# Editing an antibody Fv against a MarR-type helix-turn-helix protein

The starting design is an antibody Fv that uses loops from both its heavy chain (HC) and light chain (LC) to hold a lysine-rich face of the target, an HTH marR-type domain-containing protein.

Target: MNENLNNGYAICPNSWIFDKKLSVEDLRLLLYLASNPSGDILELSKLFSLANSTTSKRLTKLKKLGYIEKIKGVFQISGGEL

Starting design: VH: DVQLQESGPGLVKPSQSLSLTCSVTGYSITSGSIWNWIRQFPGNKLEWMGYIFYDGETEYNPSLKNRVSITRDTSKNQFFLKLNSVTAEDTARYYCTRFYKGISYWGQGTLVTVSA VL: DIVMTQSQKFMSTSVGDRVSITCKASQNVYRHVAWYQQKPGQSPKLLIYSASTRHTGVPDRFTGSGSGTDFTLTINNMKSEDLADYFCQQYDDAPDTFGAGTKLELK

Folding the sequences together gives this model.
Amino acid sequence: MNENLNNGYAICPNSWIFDKKLSVEDLRLLLYLASNPSGDILELSKLFSLANSTTSKRLTKLKKLGYIEKIKGVFQISGGEL
Amino acid sequence: DVQLQESGPGLVKPSQSLSLTCSVTGYSITSGSIWNWIRQFPGNKLEWMGYIFYDGETEYNPSLKNRVSITRDTSKNQFFLKLNSVTAEDTARYYCTRFYKGISYWGQGTLVTVSA
Amino acid sequence: DIVMTQSQKFMSTSVGDRVSITCKASQNVYRHVAWYQQKPGQSPKLLIYSASTRHTGVPDRFTGSGSGTDFTLTINNMKSEDLADYFCQQYDDAPDTFGAGTKLELK
């Protein structure tokens, strides 16, 4: 594991903090994906204590709105966000 | 300057399938964005039918009860609508659109009449 | 499905007026709302997205406001070319849904 991920902090653009289009749950997921791109719905669901369907729906919405993209099965922050 | 142009038959008989093509110029449909089909009924009601993402994933309006499918031909920069088992209630102007971070780009629309 | 309600189907107005068109969502859609103008024989034209962001080329007299469930499109200093149908749309949760429209007419 990367030491920064375990003992550090997550970095986000200030635009996310002031983005009234994002829920708190959206922001938490975005912050995690910024350092931990993942396509594992089950793992993400366990991490945030969500049903798999809730996780999948949130990812699809964030992808639709342009915050994340799915490349080769992996969700990651869209190139222009960071 | 992205341009979208709908094409296909203007008249379809009941119980048959409606097939439309959206030809896109000025932007590759695999480079980004969400590619939608939206229809407008007589009386101006707008209904989103579904979309195909730039990566090929699709989502459909449940109200269409699996009658709808959206596909694409990336080599021609086109995406397609198929609507099965049509009735007179499917008579509408059909638009293809591009959606990118809240911004939508619309074709001119094509009228499809479902009549015996 | 999220229902978008435009309670006024028609609005009578005069050139120079300030006109406000409302749209109410059946649940929180955050700021994921767009407003469209449609004139006869034309496709819908995007005016406002993200509740309040004016699309390129849209005159300053068009202003969008609101968040959550209550949204408003305001036209300041109404002009004759603004006579059209106006639709709101939510794009927060599929299926995307539109209001039934509000037609602006001259008094």

Numbering runs sequentially along each chain, with no antibody scheme. Binder residues are marked HC or LC, and unmarked residues belong to the target.

HC Ile34, HC Tyr51 and HC Phe53 pack against Lys64 on a target helix. HC Asp55 and HC Glu57 form salt bridges with Lys63, while LC Asp92, LC Asp93 and LC Asp96 pair with Lys61, Lys57 and Lys64, respectively. LC CDR1 lies along the loop from Lys20 to Ser23.

All structures and effects here come from comparing computer predictions, and none is measured. Each round is judged against the parent sequence, the best design up to that point.

## Round 1: HC Tyr51Phe and HC Phe53Leu

HC Tyr51Phe with HC Phe53Leu is predicted to diminish binding sharply. Both original rings lie against Lys64, and HC Phe53 also covers Lys63. The variant has no reliable docking position, so the effects of losing the hydroxyl and the ring cannot be separated.

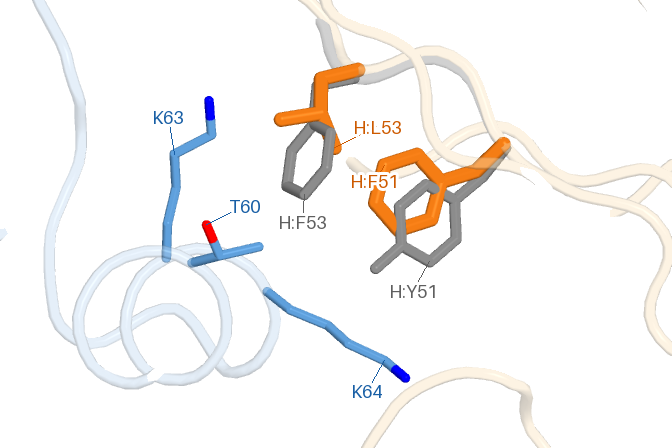
HC Tyr51Phe and HC Phe53Leu are overlaid on the earlier pose near Thr60, Lys63 and Lys64, with old side chains gray, new ones orange and target residues blue. Throughout, dashed lines are the polar contacts of just the one model drawn; the description keeps to bonds found in a majority of the models.

## Round 2: HC Ile34Met and LC His32Asn

HC Ile34Met plus LC His32Asn gives a large predicted boost in binding, and both enter the parent sequence. The methionine still packs on Lys64. The asparagine keeps the hydrogen bond to the Lys21 backbone but no longer touches Leu65.

HC Tyr51 leaves Lys64, while in HC CDR3, HC Tyr100 reaches Gly66 and HC Lys101 gains a backbone-to-backbone hydrogen bond with Lys64. A flexible methionine and a smaller polar residue may let that loop settle closer.

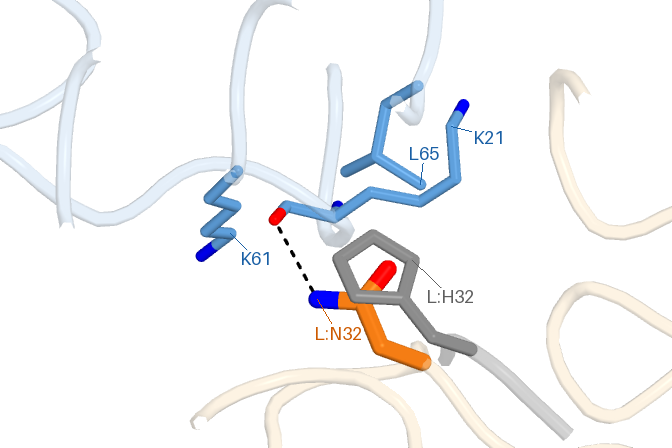
LC His32Asn is shown with Lys21, Lys61 and Leu65.

## Round 3: LC Tyr30Met and LC Arg31Ala

Together, LC Tyr30Met and LC Arg31Ala are predicted to boost binding, and both carry forward. The contacts stay the same: LC position 30 rests on Lys21, Leu22 and Ser23, and LC position 31 makes a backbone hydrogen bond with Lys20, which needs no long side chain. Removing a positive charge beside these lysines may help.

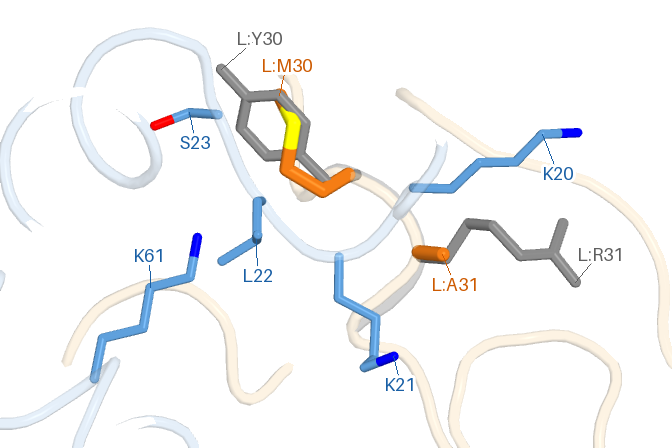
LC Tyr30Met and LC Arg31Ala appear beside the Lys20 to Ser23 loop.

## Round 4: HC Phe99Trp and HC Lys101Ile

Combining HC Phe99Trp and HC Lys101Ile is expected to diminish binding. Tryptophan packs on Lys64 as phenylalanine does. The isoleucine keeps Leu65 but loses Gly66 and the backbone bond to Lys64, perhaps because the added bulk or branching shifts the loop.

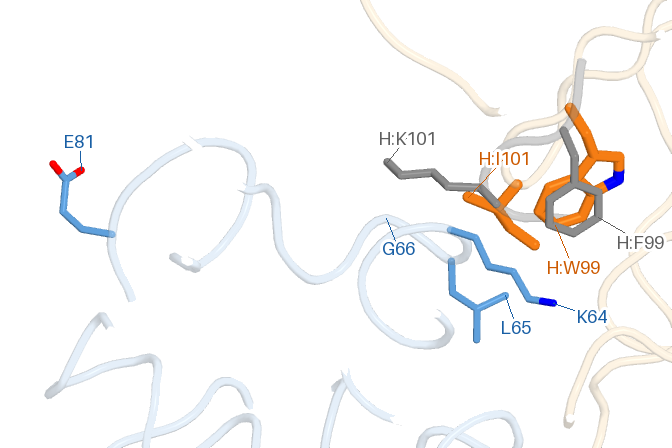
HC Phe99Trp and HC Lys101Ile are drawn with Lys64, Leu65 and Gly66.

## Round 5: HC Glu57Tyr and LC Asp92Ser

With HC Glu57Tyr and LC Asp92Ser, predicted binding is greatly diminished. The glutamate's salt bridges to Lys63 and Lys70 and the aspartate's to Lys61 give way to glancing contacts, and LC Asp93 loses Lys57 too. Neutral side chains seem poor substitutes for acids on such a positive surface.

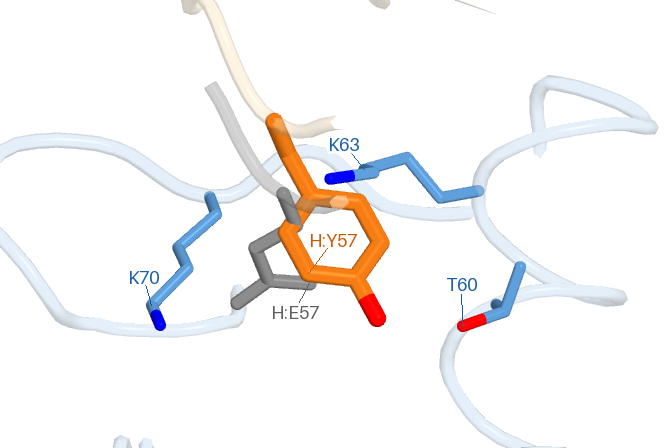
HC Glu57Tyr is shown near Thr60, Lys63 and Lys70.

## Round 6: LC Asn32Trp and LC Ala94Gln

LC Asn32Trp and LC Ala94Gln are predicted to diminish binding severely. The tryptophan reaches Lys61 and Leu65 but gives up the hydrogen bond to Lys21, and the glutamine loses alanine's backbone bond to Lys57. HC CDR3 also loses its backbone bond to Lys64. The extra packing apparently cannot repay these losses.

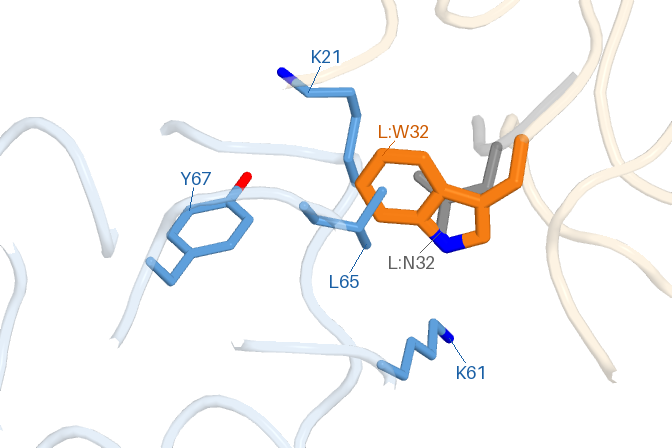
LC Asn32Trp appears with Lys21, Lys61, Leu65 and Tyr67.

## Round 7: HC Phe53Ile and HC Asp55Pro

HC Phe53Ile paired with HC Asp55Pro greatly diminishes predicted binding. The edits remove the ring lying across Thr60, Lys63 and Lys64, along with a salt bridge to Lys63. Proline might also distort the loop, but the model finds no dependable pose to inspect.

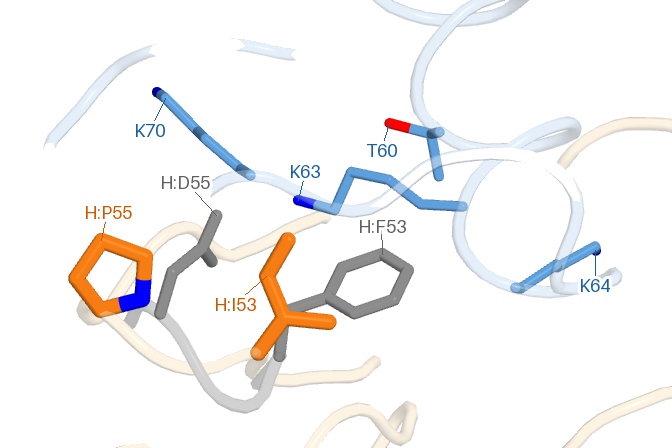
HC Phe53Ile and HC Asp55Pro are overlaid on the earlier pose beside Thr60, Lys63, Lys64 and Lys70.

## Round 8: LC Met30Tyr and LC Asn32His

LC Met30Tyr and LC Asn32His restore two starting residues and are predicted to diminish binding strongly. Tyrosine keeps only Ser23 of methionine's partners. Histidine retains the Lys21 bond and touches Leu65 again, while HC Lys101 loses Leu65 and its bond to Lys64. This mirrors round 2 and suggests that a ring at LC position 32 gets in the way of HC CDR3.

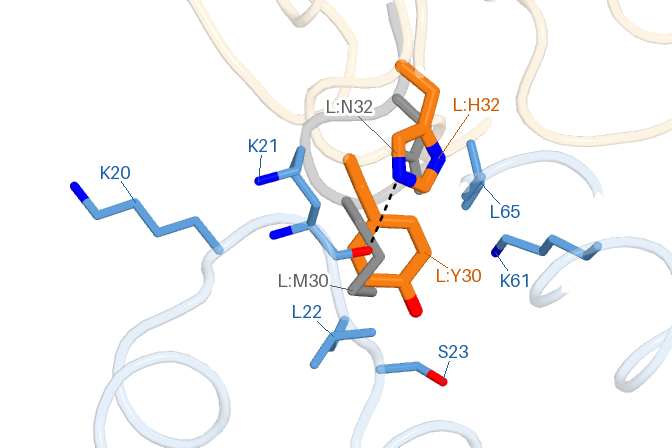
LC Met30Tyr and LC Asn32His are drawn with Lys21, Leu22, Ser23 and Leu65.

## Round 9: HC Gly32Lys and HC Glu59Asp

The model predicts that HC Gly32Lys with HC Glu59Asp boosts binding, so the parent sequence takes both. Glycine has no steady contact, whereas lysine forms a salt bridge with Glu69 on a target strand. The shorter aspartate gives up only faint contacts with Lys57 and Thr60.

HC Tyr100 gains packing on Lys64, while HC Tyr54 lets go of Lys63 and Lys70. The new charge pair is the likeliest benefit, though neither edit is tested alone.

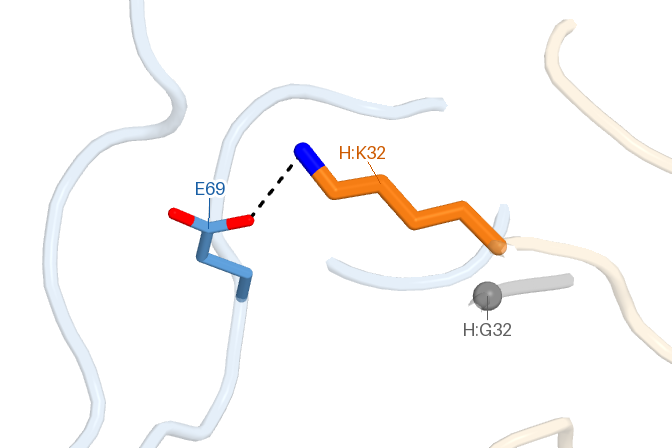
HC Gly32Lys is shown with Glu69.

## Round 10: HC Glu57Leu and LC Ala31Trp

For HC Glu57Leu and LC Ala31Trp, the prediction is much diminished binding. Leucine cannot replace the salt bridge to Lys63, and tryptophan may crowd the backbone contact with Lys20. The variant's placement is too uncertain to confirm either idea.

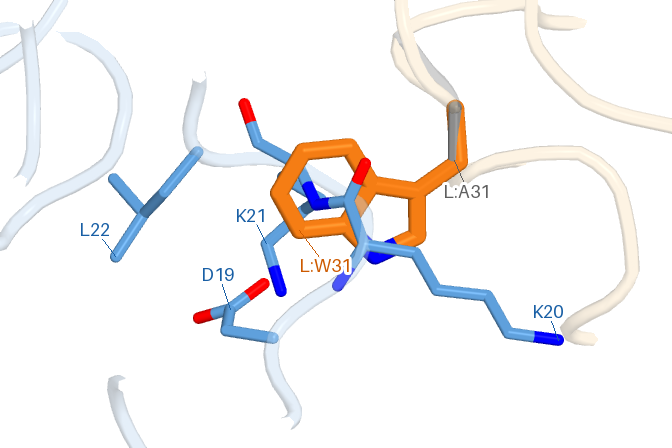
LC Ala31Trp is overlaid on the earlier pose near Asp19, Lys20, Lys21 and Leu22.

## Round 11: HC Asp55Ser and LC Ala31Lys

HC Asp55Ser alongside LC Ala31Lys is predicted to diminish binding. Serine turns the Lys63 salt bridge into a neutral hydrogen bond. The lysine keeps alanine's contacts with Lys20 but puts a positive charge back beside it. Both edits plausibly worsen the charge match.

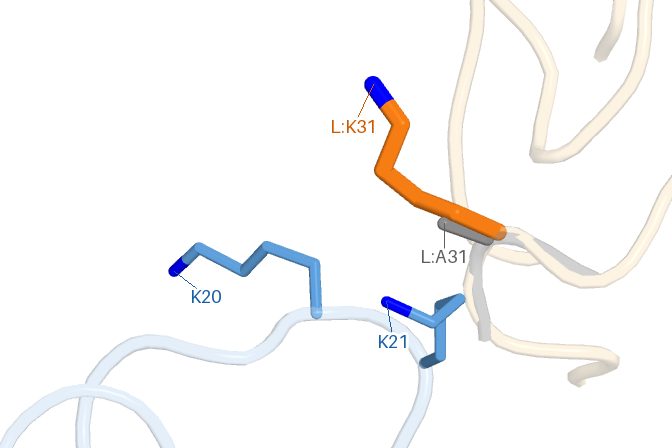
LC Ala31Lys appears beside Lys20 and Lys21.

## Round 12: LC Met30Asp and LC Asp92Pro

Predicted binding diminishes with LC Met30Asp and LC Asp92Pro. Proline merely packs on Lys61, and the new aspartate takes over that salt bridge. It also loses Leu22 and sits near the like-charged Asp26, so the relocated acid probably brings costs of its own.

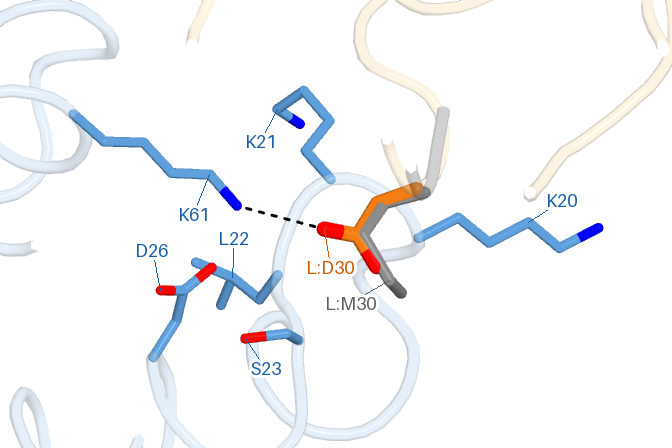
LC Met30Asp is drawn with Lys21, Leu22, Ser23, Asp26 and Lys61.

## Round 13: LC Tyr91Phe and LC Ala94Leu

LC Tyr91Phe and LC Ala94Leu leave predicted binding about the same, and neither is kept. Their hydrogen bonds, to Lys64 and Lys57 respectively, use the binder's backbone and survive. Phenylalanine still packs on Leu65, so the tyrosine hydroxyl looks dispensable.

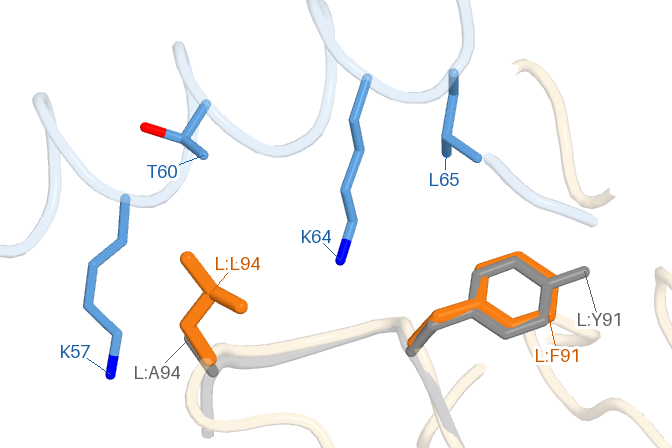
LC Tyr91Phe and LC Ala94Leu are shown with Lys57, Thr60, Lys64 and Leu65.

## Round 14: HC Phe53Leu and HC Tyr100Leu

The edits HC Phe53Leu and HC Tyr100Leu are predicted to diminish binding. HC Leu53 keeps Lys63 but loses Thr60 and Lys64, while HC Leu100 loses Gly66 and only grazes the lysines. Flat rings probably cover the hydrocarbon stems of lysines better than leucine does.

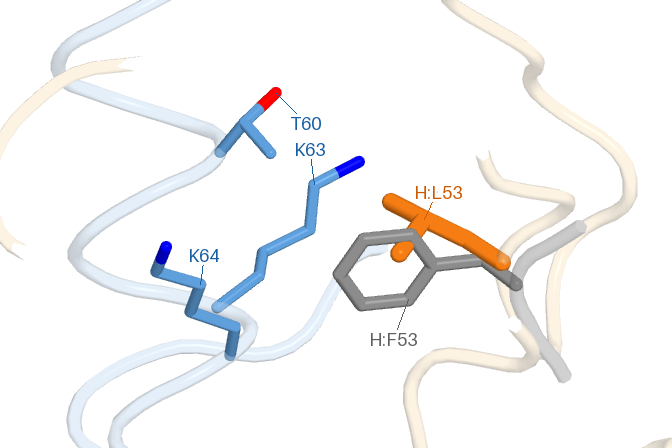
HC Phe53Leu appears with Thr60, Lys63 and Lys64.

## Round 15: HC Lys101Tyr and LC Tyr91Glu

HC Lys101Tyr with LC Tyr91Glu is expected to diminish binding substantially. The tyrosine packs on Lys21 and Leu65 but loses Gly66 and the backbone bond to Lys64. The glutamate keeps its own backbone bond yet loses Leu65, a nonpolar residue unlikely to suit an acid.

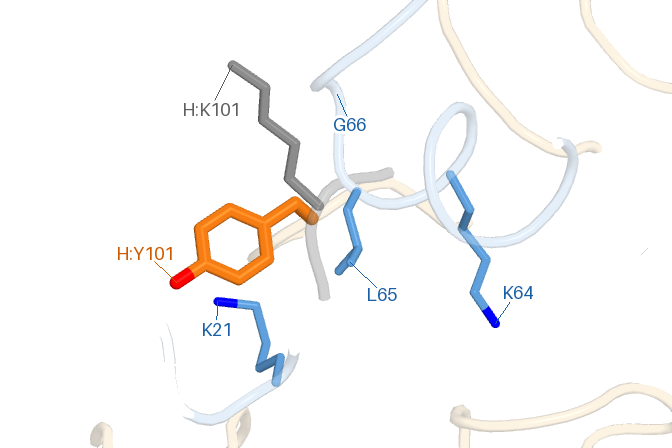
HC Lys101Tyr is drawn with Lys21, Lys64, Leu65 and Gly66.

## Round 16: HC Phe53Met and HC Asp55Asn

HC Phe53Met and HC Asp55Asn bring a large drop in predicted binding. The Fv docks differently, with the methionine on Pro37 and Val74 and the asparagine brushing Met1. The ring and acid at Lys63 may help fix the original orientation.

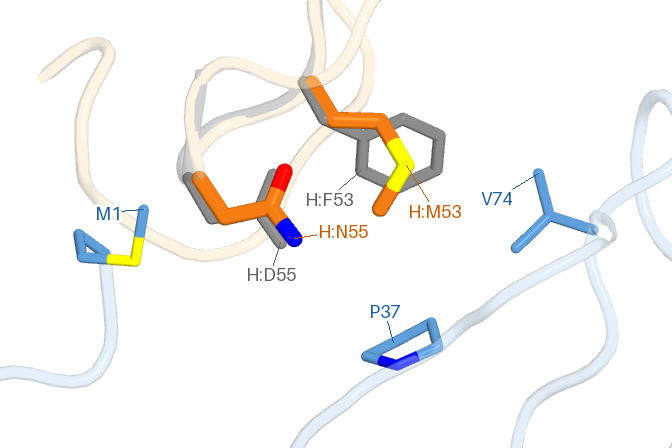
HC Phe53Met and HC Asp55Asn are shown near Met1, Pro37 and Val74, with the old binder overlaid on the new pose.

## Round 17: LC Met30Tyr and LC Asn32His

Repeated on the updated parent sequence, LC Met30Tyr and LC Asn32His are again predicted to diminish binding greatly. Tyrosine again keeps only Ser23, and histidine adds Leu65. This time HC Lys101 keeps its bond, while HC Phe99 loses Leu65 and LC Ala31 loses Lys20. The rings seem to disturb their neighbors, though which ones varies.

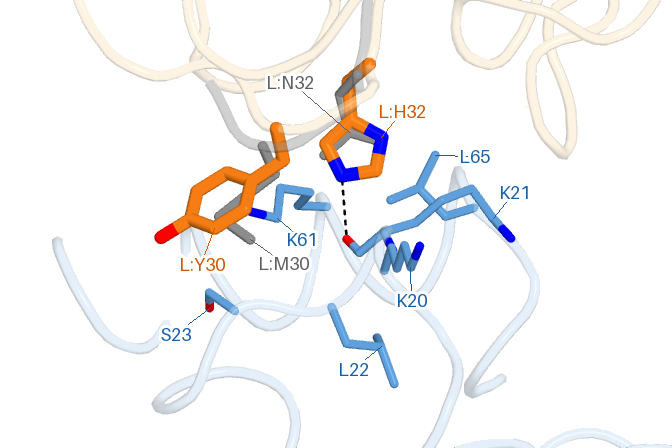
LC Met30Tyr and LC Asn32His appear with Lys20, Lys21, Leu22, Ser23 and Leu65.

## The resulting design

The best design is the one from round 9, carrying HC Gly32Lys, HC Ile34Met, HC Glu59Asp, LC Tyr30Met, LC Arg31Ala and LC His32Asn. Its interface is modelled with confidence, and it is predicted to bind far better than the start.

Final design: VH: DVQLQESGPGLVKPSQSLSLTCSVTGYSITSKSMWNWIRQFPGNKLEWMGYIFYDGETDYNPSLKNRVSITRDTSKNQFFLKLNSVTAEDTARYYCTRFYKGISYWGQGTLVTVSA VL: DIVMTQSQKFMSTSVGDRVSITCKASQNVMANVAWYQQKPGQSPKLLIYSASTRHTGVPDRFTGSGSGTDFTLTINNMKSEDLADYFCQQYDDAPDTFGAGTKLELK

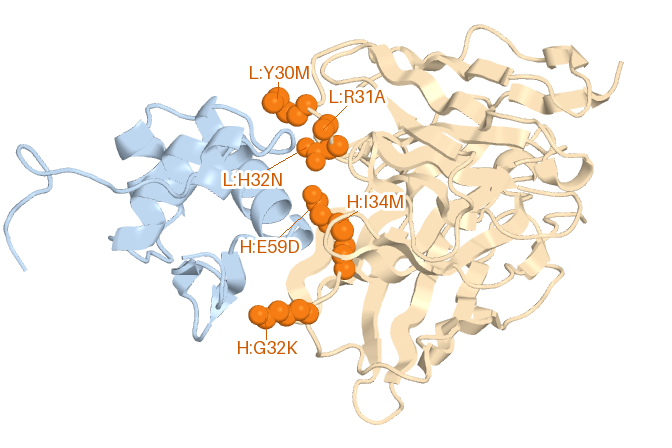
The whole final complex shows the target in pale blue, the binder in pale orange and side chains that differ from the start as orange spheres.

## What this target wants

The predictions favor acids facing the helix lysines: HC Asp55 and HC Glu57 at Lys63, LC Asp92 at Lys61, LC Asp93 at Lys57 and LC Asp96 at Lys64. A positive charge finds a partner at HC position 32, opposite Glu69.

Around Lys64 and Leu65, they favor aromatic rings at HC positions 53, 99 and 100 and LC position 91, with HC Met34 alongside and HC Lys101 making its backbone bond. Along Lys20 to Ser23, they favor the slimmer LC Met30, LC Ala31 and LC Asn32.

Because edits come in pairs, these preferences are inferences. The changes to avoid appear to be neutralizing the paired acids, replacing HC Phe53 or HC Lys101, adding rings or positive charge to LC positions 30 to 32, and placing acids against Leu65 or near Asp26.